The target is the probable HTH-type transcriptional regulator LeuO from Salmonella enterica I.

Target sequence: MPEVKTEKPHLLDMGKPQLRMVDLNLLTVFDAVMQEQNITRAAHTLGMSQPAVSNAVARLKVMFNDELFVRYGRGIQPTARAFQLFGSVRQALQLGAK

Starting antibody Fv, numbered sequentially along each chain: VH: EVQLQQSGAELVRAGSSVKMSCKASGYTFTYSYMNWVKQRPGQGLEWIGYIILGVGTPKYNEKFKGKTTLTVDKSSSTAYMQLRSLTSEDSAVYFCARRDGGTEDSLKIYWGQGTTLTVSS VL: DIQMTQTTSSLSASLGDRVTISCRASQDIDKELNWYQQKPDGTVKLLIYYASNLASGVPSRFSGSGSGTDYSLTISNLEQEDIATYFCQQIFGRNKTFGGGTKLEIK

Folding the sequences together gives this model.
């Protein structure tokens, strides 16, 4: 019922009791794209198709209200916002992976 | 402007290990990609790998796996590179180069001053 | 690994000249290429990112161009401070390889 705030994302929102599978899958994609700096390589790391990774990135953009990854040719450059969020994402993944 | 301060020159014996550091001055903590680069005299630049500051997950050029360990201290925003089993081929200047987040109209990469490593027989 | 070739290792030119430094990749790198300047004192800075974008604080007499496998750095109106070695680097592959460098001297 409690939803992501309309203006800014709050990745660790207390409103959801535990949606680990849904949130963890999206956060895992965010992490892999940050680590690989390449959508195709992230997909291979995750065992996902490239379209599935691209769809997950699109959902992350909506969730965090930010482009997150800017294209330069086929390469990507994380936004400053993506780097700011990365610490919270890593912390959430570590807690979820207990 | 971000300035990277690398640790001082090292003279070490072959077979030993060395650990050098790279720290951003003037600020506490910022997530970014911290790259490491080797430069031997007359051989140009070799990319060693990177580590994401604050996270501590490294990625390596395959040539340097086994030789190199990249780590980070989150509390001090300091990146470290350890080289093991040193040989004369490891004598070089080692740079850190930090890439921060950007927009489509800007990319910023800041280079440290380099750390000279001399390996003696 | 993607090999980056700068066939000219050393170049002499006069003040005010226009020079072009070439860099070739062993495969298409889709403009994912940076240019760096290393001064004689060893300091390194970014000049051009993604083949053609001028980095902040770099004089407009520097420019980059190219696509596919062939890239170039052009310096117009050479100045004394441009004495340096210039490196290209591809960022397309996982291993971010550099060219061998082109040392520029002013005669």
């Amino acid at each position: 019922m409690p939803e992501v705030k309309t203006e800014k994302p709050h990745l660790l929102d207390m409103g959801k009791p535990q949606l680990r599978m849904v949130d963890l899958n999206l956060l895992t994609v965010f992490d892999a794209v940050m680590q690989e700096q390449n959508i195709t390589r992230a997909a291979h790391t995750l065992g996902m198709s490239q379209p599935a990774v691209s769809n997950a990135v699109a959902r992350l953009k909506v969730m965090f209200n930010d482009e997150l990854f800017v294209r330069y040719g086929r390469g990507i450059q994380p936004t400053a916002r993506a780097f700011q969020l990365f610490g919270s994402v890593r912390q959430a993944l570590q807690l979820g992976a207990k | 402007e971000v300035q990277l301060q690398q640790s001082g020159a090292e003279l070490v014996r072959a077979g030993s290990s060395v650990k050098m550091s790279c720290k951003a001055s003037g600020y506490t903590f910022t997530y970014s990609y911290m790259n490491w680069v080797k430069q031997r005299p007359g051989q140009g630049l070799e990319w060693i790998g990177y580590i994401i500051l604050g996270v501590g997950t490294p990625k390596y050029n395959e040539k340097f796996k086994g030789k190199t360990t990249l780590t980070v201290d989150k509390s001090s925003s300091t990146a470290y590179m350890q080289l093991r089993s040193l040989t004369s081929e490891d004598s070089a200047v080692y740079f850190c180069a930090r890439r921060d987040g950007g927009t489509e109209d800007s990319l910023k990469i800041y280079w440290g001053q380099g750390t000279t490593l001399t390996v003696s027989s | 690994d993607i090999q980056m070739t700068q066939t000219t290792s050393s170049l002499s030119a006069s003040l005010g000249d226009r020079v072009t430094i070439s860099c070739r990749a062993s495969q298409d790198i889709d403009k994912e290429l940076n240019w760096y300047q290393q001064k004689p004192d060893g300091t390194v800075k970014l000049l051009i990112y993604y083949a053609s974008n001028l980095a902040s604080g770099v004089p407009s007499r520097f420019s980059g161009s190219g696509s596919g496998t062939d890239y170039s750095l052009t310096i117009s109106n050479l100045e004394q401070e441009d004495i340096a070695t210039y490196f290209c680097q591809q960022i397309f592959g996982r291993n971010k390889t550099f060219g061998g460098g082109t040392k520029l001297e002013i005669k």

All structures and binding effects here are computed predictions that experiments would have to confirm.

The first variant carries heavy-chain Y33Q and V55L, and its predicted affinity falls far below the starting design's. Heavy-chain Tyr33 hydrogen-bonds to the target's Met34 backbone and rests against its Gln37, Pro78 and Phe83, while heavy-chain Val55 covers target Phe86 and Arg90. The variant cannot be placed reliably, so losing the aromatic ring is only a plausible cause. The starting design remains the current lead.

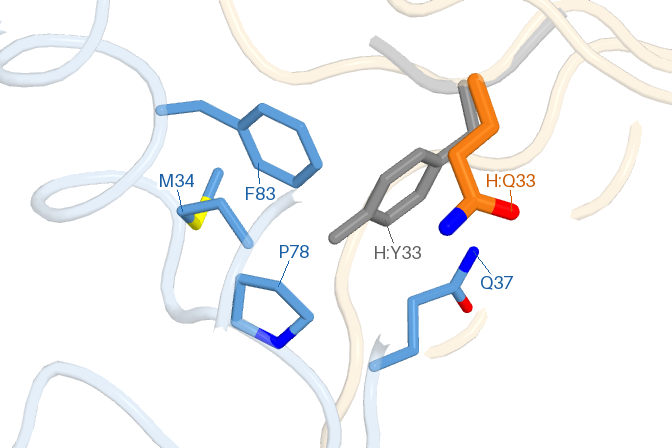
Heavy-chain Y33Q is overlaid on the earlier pose, with the old side chain gray, the new one orange, and target Met34, Gln37, Pro78 and Phe83 blue. In every panel, a dashed line is a polar contact in that particular model; the text follows the consensus of the predictions, so the two can differ.

According to the structural model, heavy-chain S32N with D105K leaves binding about the same, and neither is kept. Position 32 only grazes target Phe83 either way, and position 105 has no lasting contact. Elsewhere, heavy-chain Tyr31 gains a hydrogen bond to target Gln84, while bonds to target Gln37, Arg74 and Pro78 are lost.

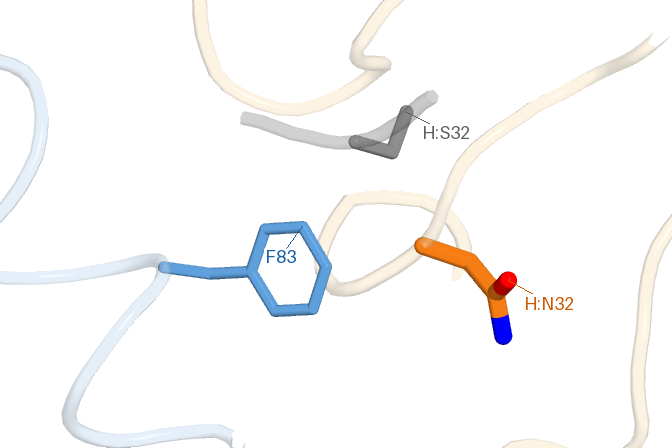
Heavy-chain S32N is shown beside target Phe83.

The variant with heavy-chain E104K and light-chain F92D is predicted to be a far better binder than the current lead, and replaces it. Light-chain Asp92 keeps the backbone hydrogen bond to target Arg41, and adds a hydrogen bond to target Asn38 and a salt bridge to target Arg74. A carboxylate probably suits this basic, polar patch better than a phenyl ring. Heavy-chain Lys104 bonds through its backbone to target Tyr72, which the glutamate only brushes, so either mutation could contribute.

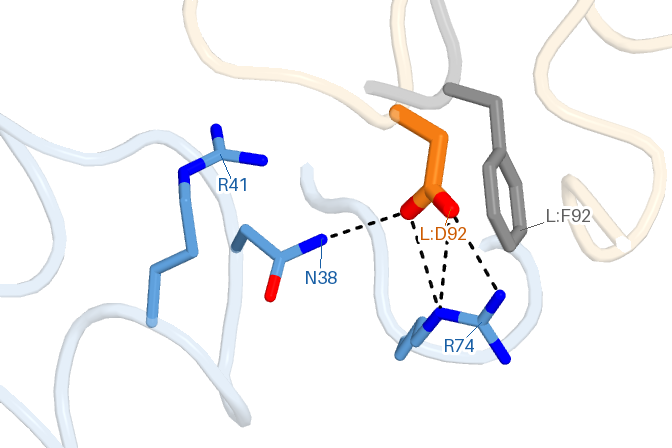
Light-chain F92D is shown with target Asn38, Arg41 and Arg74.

With heavy-chain Y31H and D100E in place, the binder roughly matches the current lead in modelled affinity, and the lead stands. Histidine lies against target Phe83 and Gln84 as tyrosine does. Heavy-chain position 100 loses its backbone hydrogen bond to target Gln77, suggesting that this bond is dispensable.

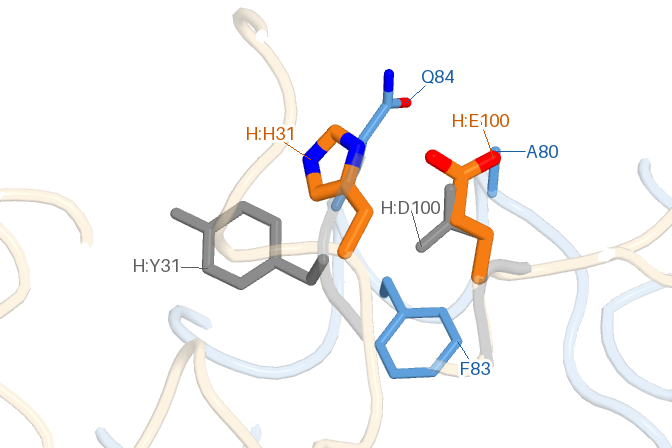
Heavy-chain Y31H and D100E are shown with target Ala80, Phe83 and Gln84.

Next come heavy-chain R99L and light-chain K96D: predicted affinity worsens sharply, and both are dropped. Leucine cannot reproduce heavy-chain Arg99's hydrogen bonds to target Gln37 and Gln77. Light-chain Lys96 sits near the like-charged target Arg41, so reversing its charge looks attractive, but no dependable pose emerges to show what either mutation does.

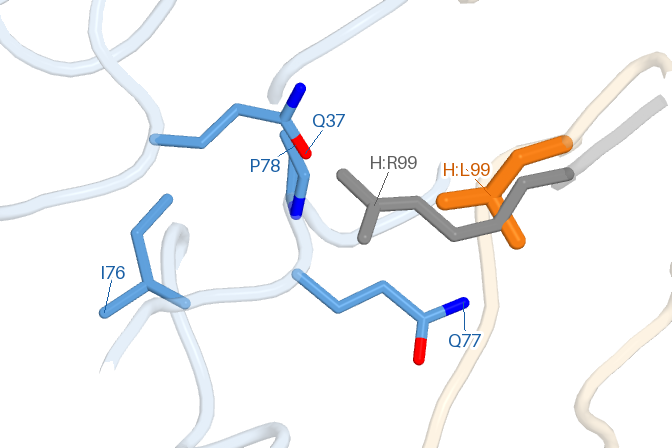
Heavy-chain R99L is shown with target Gln37, Ile76, Gln77 and Pro78.

In the model, heavy-chain S32W with T57K greatly decreases binding, leaving the lead unchanged. The original serine only skims target Phe83, and the threonine skims target Gln35 and Arg90. Tryptophan may be too bulky, or lysine may be repelled by that arginine, but the pose is too uncertain to tell.

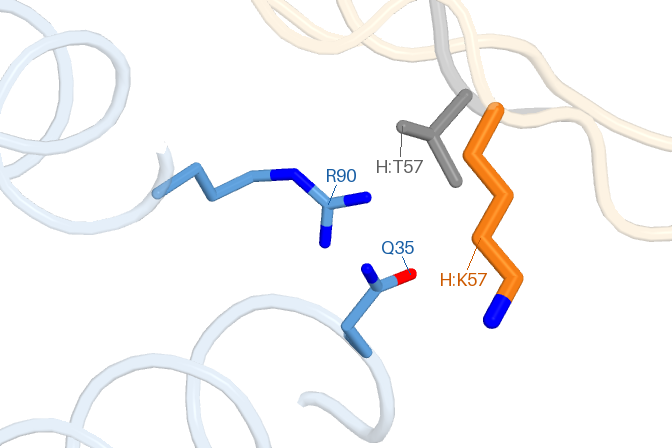
Heavy-chain T57K is overlaid on the earlier pose beside target Gln35 and Arg90.

The heavy-chain G101A and K104E variant is expected to bind far worse than the current lead and is set aside. Alanine presses against target Thr79, Ala80 and Phe83, which glycine hardly reaches, while the return to glutamate removes the backbone hydrogen bond to target Tyr72. The cost could lie in that reversion or in losing glycine's conformational freedom within CDR-H3.

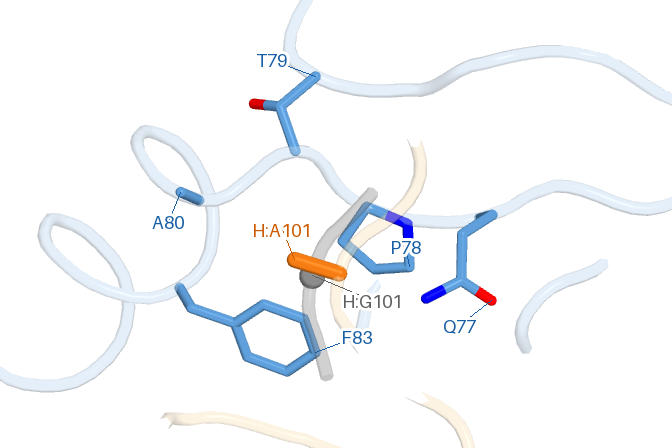
Heavy-chain G101A is shown with target Gln77, Pro78, Thr79, Ala80 and Phe83.

With heavy-chain Y33W and T57V, the binder underperforms the current lead in predicted binding, so neither is retained. Tryptophan still covers target Gln37, Pro78 and Phe83, but trades the hydrogen bond to the target's Met34 backbone for packing. Valine, like threonine, makes only slight contact with target Gln35 and Arg90. The missing tyrosine hydroxyl is a reasonable suspect.

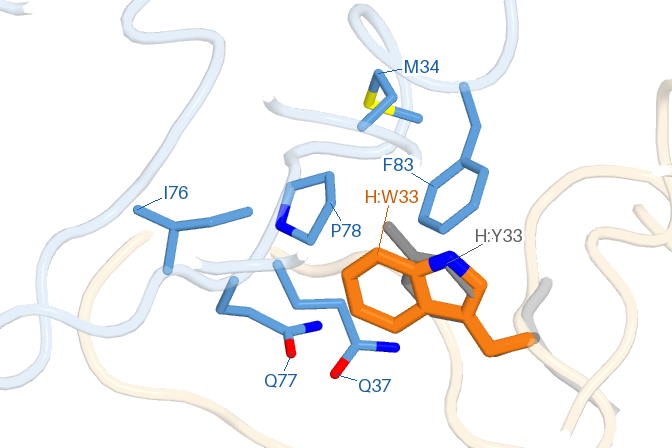
Heavy-chain Y33W is shown with target Met34, Gln37, Pro78 and Phe83.

For heavy-chain Y31F with light-chain D92Y, computed affinity drops steeply, and the lead holds. Phenylalanine preserves the packing against target Phe83 and Gln84. Light-chain Tyr92 retains the backbone bond to target Arg41 but gives up the hydrogen bond to target Asn38 and the salt bridge to target Arg74, making the lost carboxylate the likelier cause.

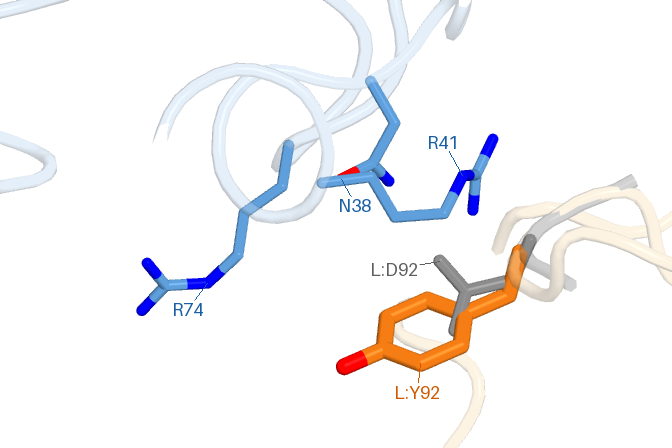
Light-chain D92Y is shown with target Asn38, Arg41 and Arg74.

According to the model, light-chain E32R with Y49H decreases binding, and the pair is discarded. Arginine exchanges glutamate's hydrogen bond to the target's Gly75 backbone for one to its Tyr72 backbone, plus packing nearby. Histidine, in the framework, hydrogen-bonds to target Tyr72 instead of resting on it. Light-chain Asp30 also loses its salt bridge to target Arg74, so added positive charge may unsettle this region.

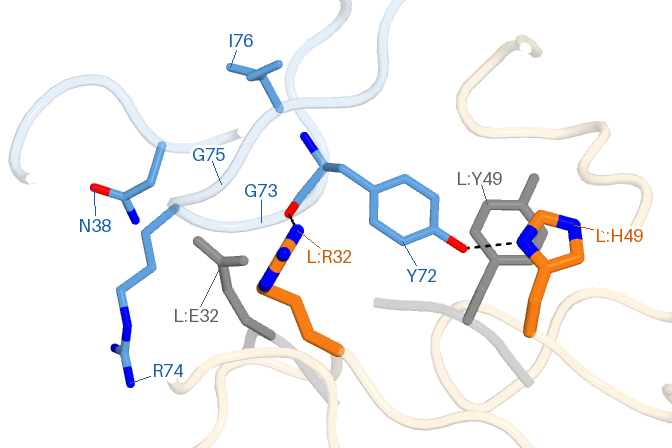
Light-chain E32R and Y49H are shown with target Asn38 and Tyr72 through Ile76.

The variant with heavy-chain Y31I and light-chain D92T is predicted to be a much weaker binder than the current lead, which stays. Isoleucine keeps contact with target Phe83 but loses target Gln84. Threonine holds only the backbone bond to target Arg41, suggesting that a small polar side chain cannot replace the aspartate beside target Asn38 and Arg74.

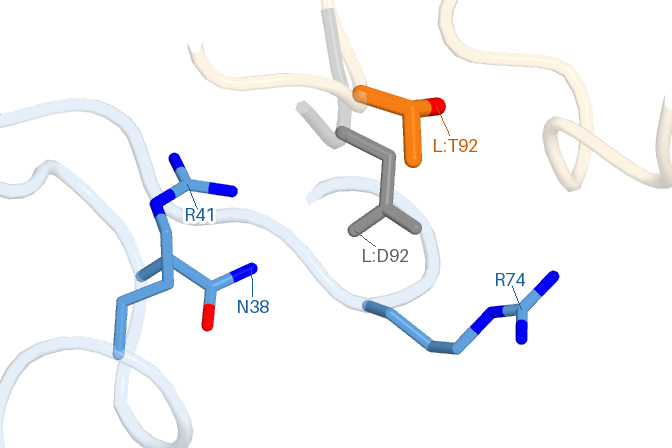
Light-chain D92T is shown with target Asn38, Arg41 and Arg74.

With heavy-chain I52R and light-chain Y50W in place, modelled binding falls far short of the current lead's, and neither is kept. In the lead, heavy-chain Ile52 sits against target Phe86, while light-chain Tyr50 lies on target Tyr72 and bonds to the target's Ile76 backbone. Charge at a hydrophobic contact or an oversized ring could be responsible, but there is no trustworthy pose to decide.

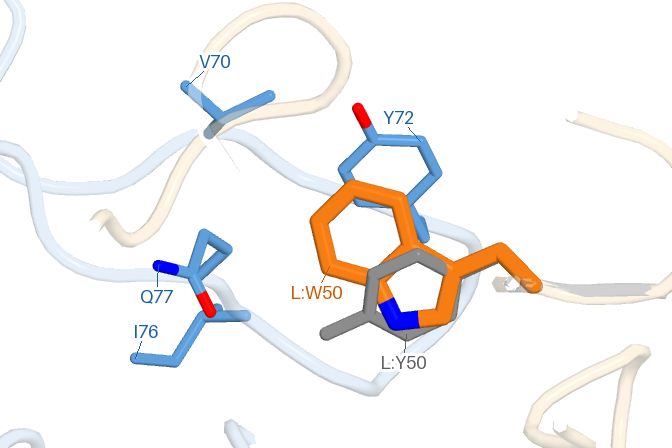
Light-chain Y50W is overlaid on the earlier pose with target Val70, Tyr72, Ile76 and Gln77.

Heavy-chain T57R and G102S follow: predicted affinity worsens, and the lead is unchanged. Arginine reaches further than threonine, forming a salt bridge with target Asp31 and packing against target Gln35 and Arg90, but the latter's like charge may outweigh those gains. Serine keeps glycine's backbone-to-backbone hydrogen bond with target Pro78, though it could still strain the loop.

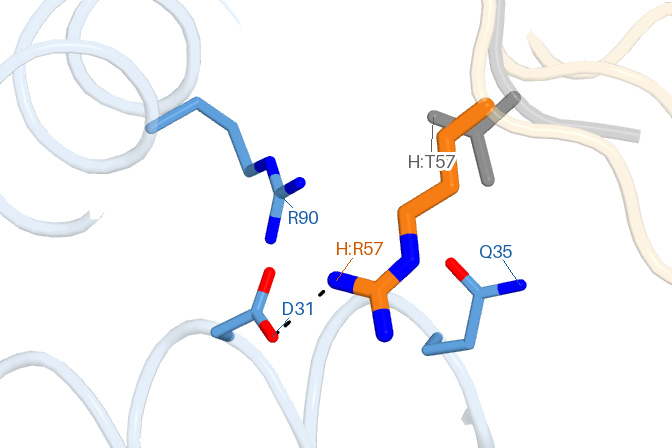
Heavy-chain T57R is shown with target Asp31, Gln35 and Arg90.

In the structural model, heavy-chain Y50F with R99Q increases binding, and this variant becomes the current lead. Phenylalanine loses the hydrogen bond to the target's Gln35 backbone. Glutamine gives up arginine's bonds to target Gln37 and Gln77, and only brushes target Gln77 and Phe83. The contacts do not explain the gain.

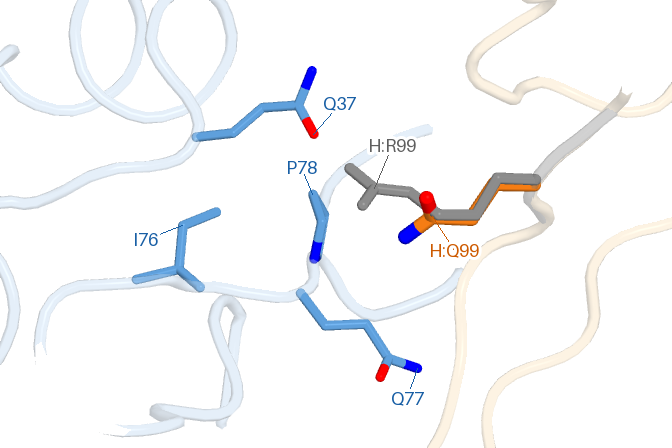
Heavy-chain R99Q is shown with target Gln37, Ile76, Gln77 and Pro78.

The variant with heavy-chain Y31D and light-chain R94K is predicted to bind better than the current lead, and both are carried forward. Aspartate meets target Phe83 as tyrosine does. Lysine loses arginine's salt bridge to target Glu36 and only grazes target Arg41, while heavy-chain Phe50 takes over from heavy-chain Lys59 in packing against target Gln35. Again, the contacts offer no clear reason.

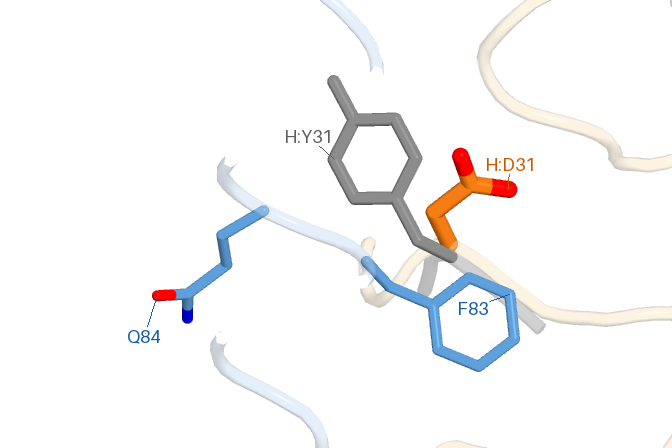
Heavy-chain Y31D is shown with target Phe83 and Gln84.

The best design overall combines heavy-chain Y31D, Y50F, R99Q and E104K with light-chain F92D and R94K. It has a confidently modelled interface and is predicted to bind far better than the start.

Final sequence: VH: EVQLQQSGAELVRAGSSVKMSCKASGYTFTDSYMNWVKQRPGQGLEWIGFIILGVGTPKYNEKFKGKTTLTVDKSSSTAYMQLRSLTSEDSAVYFCARQDGGTKDSLKIYWGQGTTLTVSS VL: DIQMTQTTSSLSASLGDRVTISCRASQDIDKELNWYQQKPDGTVKLLIYYASNLASGVPSRFSGSGSGTDYSLTISNLEQEDIATYFCQQIDGKNKTFGGGTKLEIK

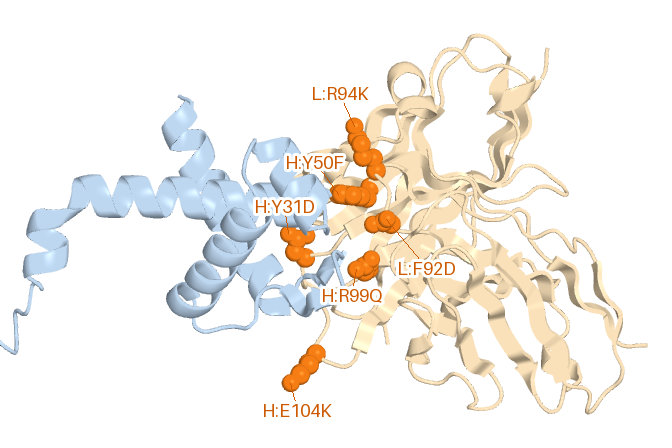
The final complex shows the target in pale blue and the binder in pale orange, with side chains that differ from the start as orange spheres.

Because mutations come in pairs, every preference at a single position is an inference. The predictions most consistently favor aspartate at light-chain 92, facing target Asn38, Arg41 and Arg74. Light-chain Asp30 and Glu32 extend that acidic surface around target Arg74, and light-chain Tyr49 and Tyr50 supply aromatic packing against target Tyr72.

On the heavy chain, they favor Tyr33, whose ring covers target Pro78 and Phe83 while it bonds to the target's Met34 backbone, and hydrophobic Ile52 and Val55 against target Phe86. In CDR-H3, the favored design has neutral Gln99, which in the final model bonds to target Gln77, along with Gly101, Gly102 and Lys104. Heavy-chain Lys59 pairs with target Glu36, while heavy-chain position 31 appears tolerant, accepting tyrosine, histidine or aspartate.

The predictions argue against removing the light-chain 92 carboxylate, replacing heavy-chain Tyr33 or enlarging those CDR-H3 glycines. They also discourage positive charge at heavy-chain 52 or 57 or light-chain 32, and tryptophan at heavy-chain 32 or light-chain 50.